The binder covers a stretch of strand and loop near the C-terminus of its target, a DUF1653 domain-containing protein from Enterobacterales, along with the mostly hydrophobic tail and a small neighboring patch. It is an 83-residue minibinder. All structures and binding effects here are model predictions, not experimental findings.

Target sequence: MNEKIEIGSLVFCYLRERYVGRCYGLKTVVEIVQENGLDMYRVTRADCDDEWYPANNLVLAQFPPAGTETKFKVGDHVHCFGTYQNHYTTAHIEHILWSDDGKPEYYITPTDTPWCPVREDAMKLVVEMFVADPDLPVMIF

Starting binder, the initial lead: SLSILPTPGLSEEDAKLIEEAITKEIKKQRKENPEKMEEIEKYKIDAIIIIYVKVKTKNGEYDIEVDPLIIGGKITKVTLYIN

The two are predicted to dock like this:
């Protein structure tokens, strides 16, 4: 009730109405106009055409409380494990949201299922090391 | 030398400690497997070798899978999977 959808809001987008039909995942509100007395919201996500929704098709994302520490950070490269998430060798964390029971929910990109969070125990941080030096020939292994 | 590329989820301080631990473990593995390492270099084998390292710092405990990429018998990059 207190949480209004405004420009800059991150929202889940549904085909028919909130929680009904296909969820298109998380997008950002960039424009709000009135059309016939109803607020219409234009939402965007990288590499997607902008779409228009009435409020009834949107669910506002909930973020962690200020100062919350999470194991992973936005921008981290991660490898996701398990049958559902094992189609990608790497992805990066795009959003960190907060569940009703007080746990982090990680949203990654790229993914075939942008509406599904990844659990903290189903990810590993992926880091690359630069090898600058012949002091590590293969004979070290 | 091995250098960790910057990542938001890993402090520079911890990255340095991890680099040191990985270098030490690589040297240990070499001592334990000299014939296999010589074969890889001699025949210019392409491979991924998996090494496990555990590092504890004031900021956390890291369980690390180290995947050196070997092309033409030489390490060309190293990928880390950190829990």
């Amino acid at each position: 009730m207190n949480e209004k959808i405004e420009i800059g809001s991150l929202v889940f987008c549904y085909l028919r109405e909130r929680y009904v039909g296909r969820c298109y995942g998380l997008k950002t509100v960039v424009e709000i106009v009135q059309e016939n007395g109803l607020d219409m919201y234009r939402v965007t996500r990288a590499d997607c055409d902008d779409e228009w929704y009435p409020a009834n098709n949107l669910v506002l994302a909930q973020f962690p409380p200020a100062g919350t520490e999470t194991k992973f950070k936005v921008g981290d490269h991660v490898h996701c494990f398990g049958t559902y998430q094992n189609h990608y060798t790497t992805a990066h964390i795009e959003h960190i949201l907060w569940s009703d029971d007080g746990k982090p929910e990680y949203y990654i990109t790229p993914t075939d299922t942008p509406w599904c969070p990844v659990r903290e125990d189903a990810m590993k941080l992926v880091v690359e090391m630069f090898v600058a030096d012949p002091d590590l020939p293969v004979m070290i292994f | 030398s091995l250098s960790i590329l910057p990542t938001p989820g890993l402090s520079e301080e911890d990255a340095k400690l991890i680099e040191e631990a990985i270098t030490k473990e690589i040297k240990k593995q070499r001592k334990e497997n000299p014939e296999k390492m010589e074969e890889i270099e001699k025949y210019k084998i392409d491979a991924i070798i998996i090494i496990y390292v555990k590092v504890k710092t004031k900021n956390g405990e890291y369980d690390i899978e180290v995947d050196p990429l070997i092309i033409g018998g030489k390490i060309t990059k190293v990928t880390l999977y950190i829990n």

At the outset, the binder's strand 4 pairs with the target backbone at L125, V127 and M129. Its N-terminal loop runs alongside target E128 to A132 and reaches D76, while its helices meet M129 and the tail, V138 to F141.

The first variant combines E41→T, I49→V and L80→I. E41 in helix 2 rests on target V138, and I49 in strand 1 has no lasting contact. L80 in strand 4 lies against target V127 and M129, with a backbone hydrogen bond to V127. As a result of these changes, predicted affinity is lost. No reliable binding pose emerges, and the cause cannot be assigned to any one change.

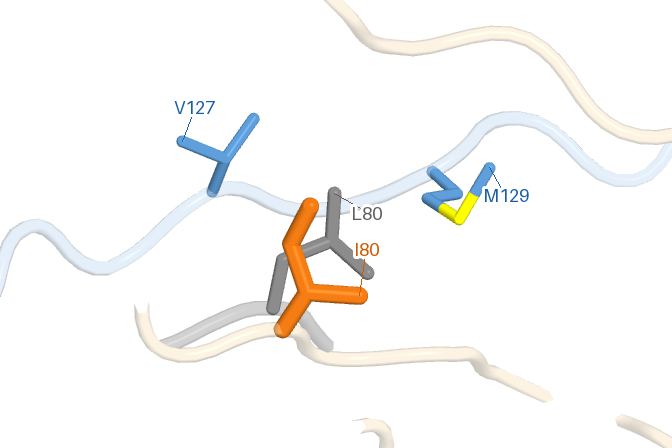
L80→I beside target V127 and M129, with the old side chain gray, the new one orange and target residues blue. In every panel, a dashed line is a polar contact in that particular model; only those that persist from model to model count as bonds in the text.

Next come L2→A, E38→Q and N83→V. L2 in the N-terminal loop nestles among target M129, V131 and L136, E38 in helix 2 grazes M139, and N83 in strand 4 meets K124. With these changes, the binder is predicted to grip the target far worse. Its placement becomes uncertain. Shortening L2 may remove useful hydrophobic contact, though the other changes could contribute.

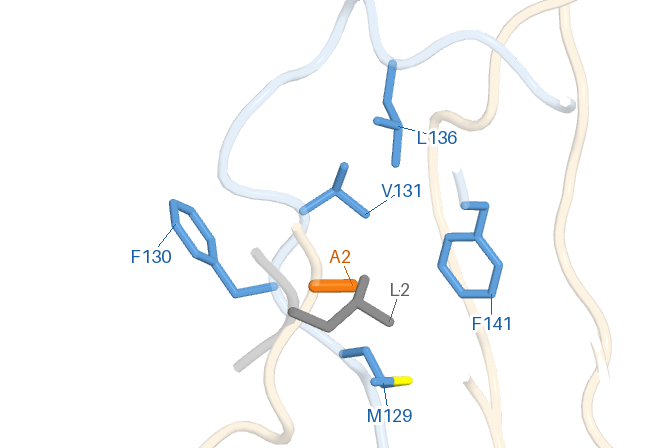
L2→A near target M129, V131 and L136.

I22→N alters a helix 1 residue that sits against target M129. The change is predicted to be strongly unfavorable for binding, and no dependable pose remains. A polar amide is probably a poor substitute for a hydrocarbon beside methionine, and it may also unsettle the helix.

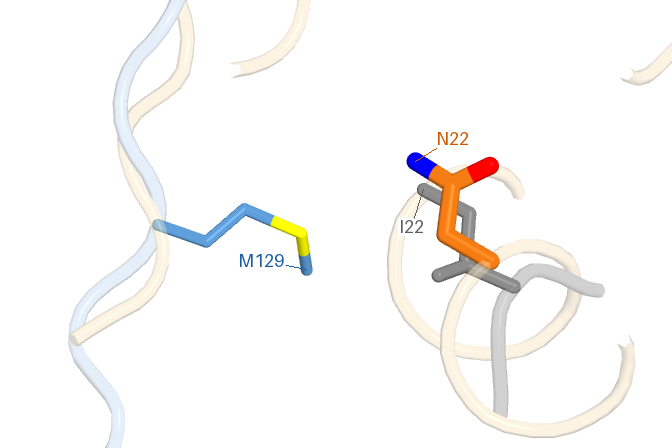
I22→N laid onto the earlier pose, beside target M129.

E41→Y, L80→F and N83→D replace the residues touching target V138, the V127/M129 pair and K124, respectively. Together they severely compromise predicted affinity. The model cannot place the binder with confidence. A ring at position 80 might crowd the paired strands, but that effect is not isolated.

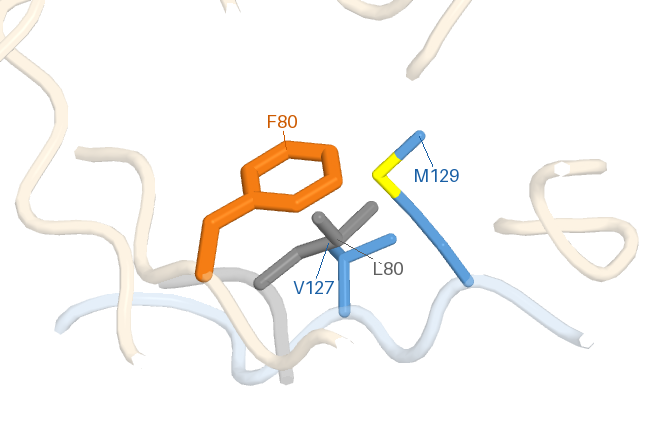
L80→F beside target V127 and M129.

R30→I changes a helix 1 residue lying on target M139 and I140, and P68→S a strand 3 residue against F141. The pair renders the modelled binder much less sticky toward the target, with no trustworthy pose. Either change could weaken the seat for the target's tail.

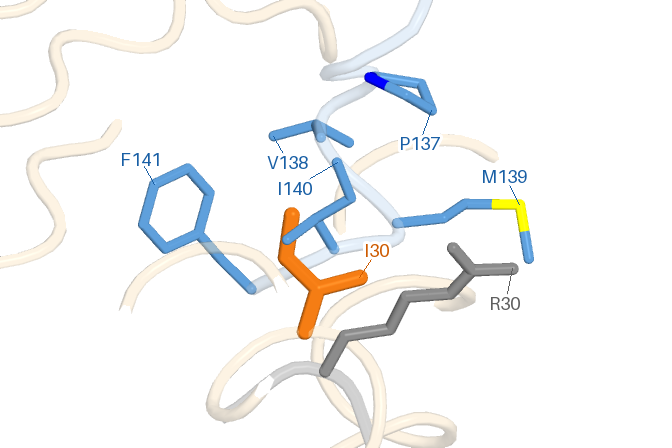
R30→I laid onto the earlier pose, near target P137 to F141.

Another variant carries S3→Y, G73→N and L80→Y. Loop residue S3 forms a backbone hydrogen bond with target F130, loop residue G73 brushes V138, and L80 covers V127 and M129. The computed result is a large regression from the current lead. No clear pose is found. Added bulk at any of these sites could disturb the fit.

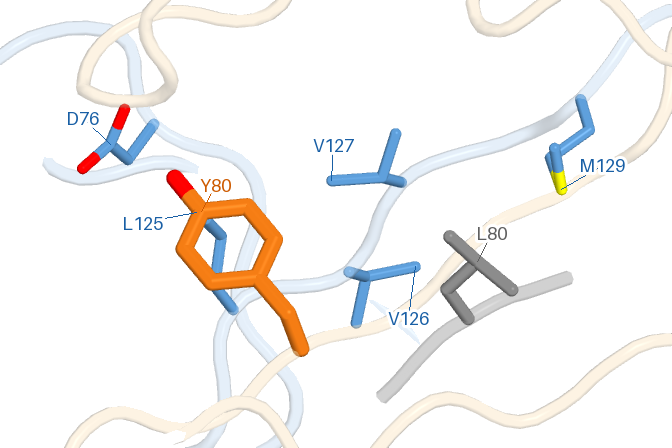
L80→Y laid onto the earlier pose, near target L125 to V127 and M129.

E19→K in helix 1 is paired with L80→I, and both original residues touch target M129. As a result, much predicted affinity is lost, and the pose is again unresolved. Charge reversal or branching close to the backbone could be responsible. Every variant replacing L80 has fared worse, although none changes it alone.

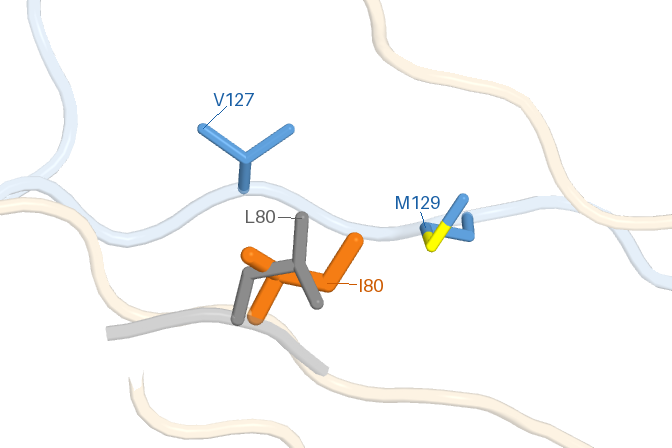
L80→I laid onto the earlier pose, beside target V127 and M129.

G9→S adds a side chain to a loop residue whose backbone hydrogen-bonds to target D76. With it, the binder is predicted to grip better, and this variant becomes the current lead. S9 keeps the backbone bond, adds a side-chain bond to D76 and touches target L125, while binder P8 also settles against D76. A small hydroxyl beside the carboxylate probably helps anchor the loop.

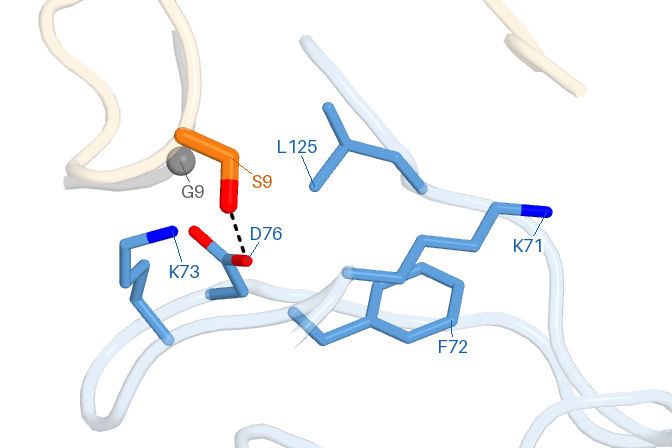
G9→S near target K73, D76 and L125.

S1→Q changes the N-terminal residue, whose backbone bonds to target A132. It is predicted to be neutral for binding and is not kept. Q1 only skims target F130, V131 and A132, suggesting that the original bond at this chain end matters little.

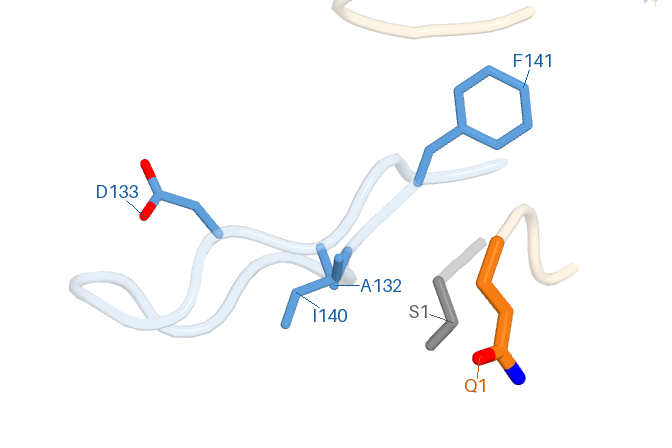
S1→Q near target A132 and D133.

I4→L reshapes a loop side chain resting on target V127 and M129. The change spares predicted affinity without improving it, so the lead stands. L4 keeps the same partners, and either hydrophobic shape seems to fit. Binder T7, S9 and L10 gain contacts with target V127, the K71 backbone and L125, respectively, to no evident benefit.

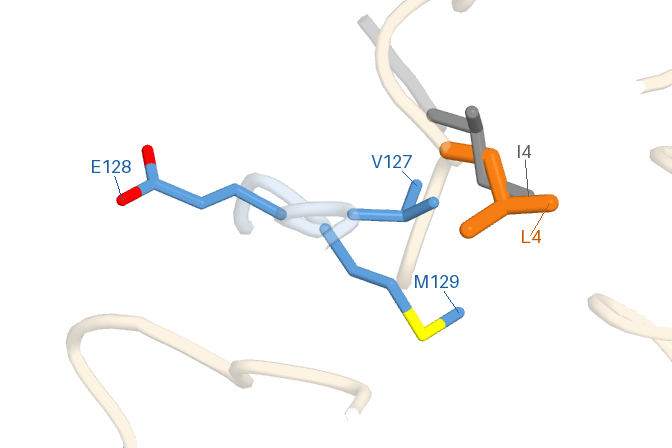
I4→L beside target V127, E128 and M129.

M37→I alters a helix 2 residue that, in the current lead, only lightly meets target M139 and I140. It leaves the modelled binder no more or less sticky and is set aside. I37 has no lasting target contact, and the binder adopts a different pose. The contacts do not explain the even result.

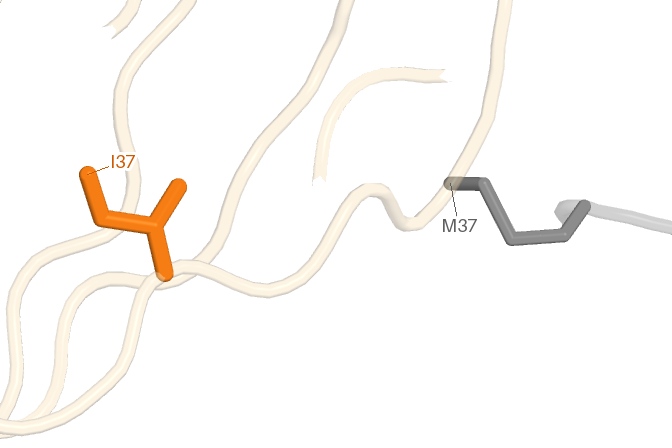
M37→I with the old binder laid onto the new pose, where no target residue is close enough to draw.

S1→Q, T7→P and E41→Y are applied together. In the current lead, S1 bonds to the backbone of target A132, loop residue T7 hydrogen-bonds to D76, and E41 has no stable contact. The prediction is an improvement, and all three changes are carried forward. Q1 keeps the A132 bond and reaches target L136, P7 lies on L125 and V127, and Y41 rests against P137 and M139. Binder I26 and R30 gain contacts with the tail, while L5 lets go of target E128 and F130.

The new rings plausibly suit these nonpolar surfaces. S1→Q was neutral alone, which points toward the other two without separating them. E41→Y also appeared in an earlier losing variant, so its value may depend on its company.

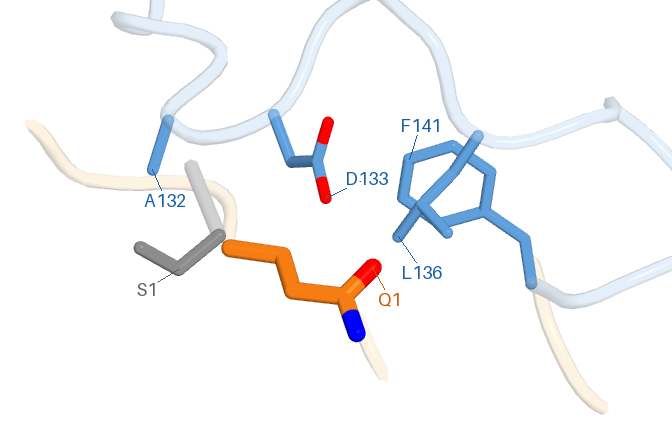
S1→Q near target A132, D133 and L136.

R30→F comes with I50→P. R30 lies against target M139 and F141 and hydrogen-bonds to their backbones, while loop residue I50 has no sustained target contact. As a result of the pair, predicted affinity is gained, making this the current lead. F30 sits against target V138 and F141, and P50 stays off the interface. Binder L10 gains target L125 and M37 gains V138, while Q1 loses L136 and I75 loses V138.

An aromatic ring may suit the hydrophobic tail, though proline could also help by stiffening its loop. The earlier variant containing R30→I lost ground, so hydrophobicity here is no guarantee.

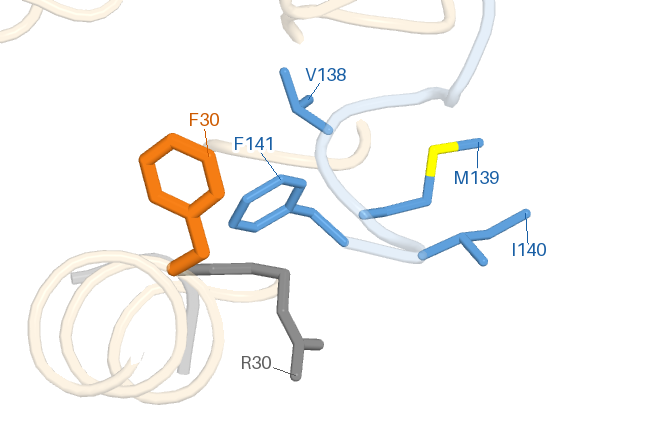
R30→F beside target V138 to F141.

P8→G removes a loop ring that fits against target K73, G75 and D76. With it, the binder is predicted to grip worse, and the change is dropped. G8 makes only glancing contact with K73 and D76. Glycine probably costs both contact surface and the rigidity that positions binder S9.

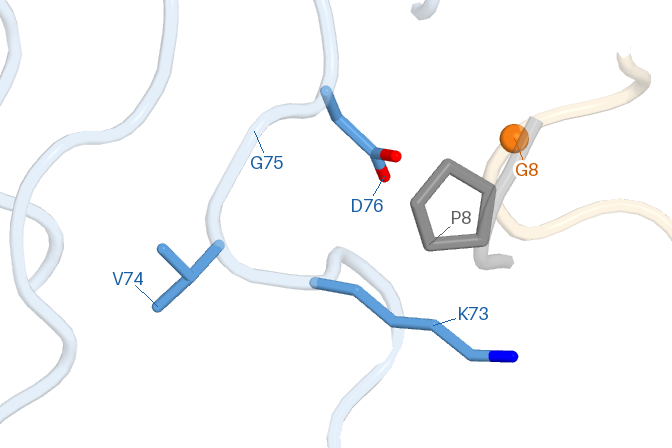
P8→G beside target K73 to D76.

E19→I, I22→T and I40→K change two helix 1 residues on target M129 and a helix 2 residue on V138. The combination is predicted to be highly unfavorable for binding and is discarded. I19 touches target M129 and M139, but T22 scarcely reaches M129 and K40 has no lasting contact. The pose shifts: binder I4 gains target I140, and I75 and T76 gain V131, while Q1 loses A132 and L2 loses M129 and V131. Putting polar groups at hydrophobic contacts is a likely cause, consistent with I22→N.

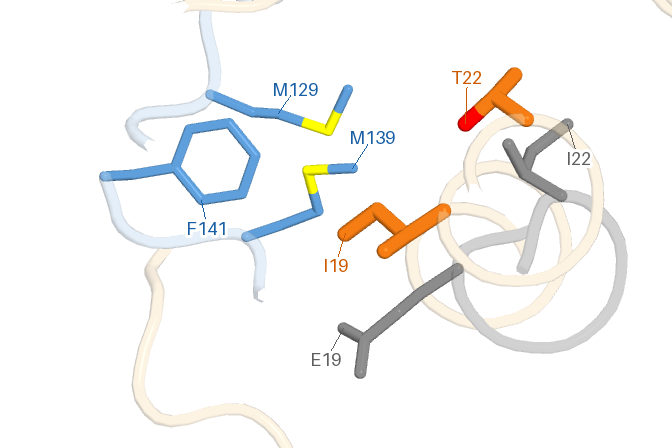
E19→I and I22→T near target M129, M139 and F141.

S9→E replaces the serine that bonds to target D76 through both backbone and side chain. The change sharply compromises predicted affinity, leaving no credible pose. Glutamate is longer and probably repels D76, whereas glycine is tolerated and serine can donate a hydrogen bond.

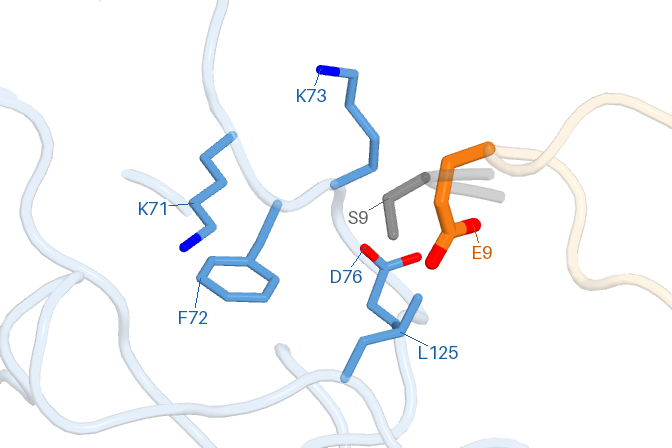
S9→E near target K73, D76 and L125.

The best design overall carries S1→Q, T7→P, G9→S, R30→F, E41→Y and I50→P. It is predicted to bind far better than the start, with a confidently modelled interface.

Its sequence: QLSILPPPSLSEEDAKLIEEAITKEIKKQFKENPEKMEEIYKYKIDAIIPIYVKVKTKNGEYDIEVDPLIIGGKITKVTLYIN

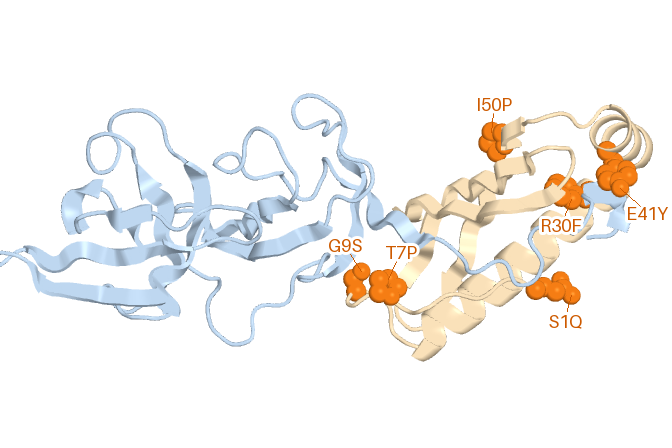
The final complex, with the target pale blue, the binder pale orange and side chains that differ from the start as orange spheres.

The predictions favor a binder that pairs backbones with this target and covers its hydrophobic side chains. Binder V78, L80 and I82 pair with target M129, V127 and L125, while Q1, S3 and G73 bond to the backbones of A132, F130 and V138. Binder K77 adds a salt bridge to target E128. Target M129 is best surrounded by aliphatic groups at binder positions 2, 4, 22, 78 and 80, with either isoleucine or leucine at 4.

Near target D76, the predictions favor proline at binder position 8 and a small hydrogen-bond donor at 9. They also favor designs with P7 over target L125 and V127, and with F30 and Y41 joining I26 and I40 on the tail, although those gains come only from combined changes. They argue against an acid at 9, glycine at 8 and polar residues at 22 and, less certainly, against shortening L2, charging position 40 or replacing L80.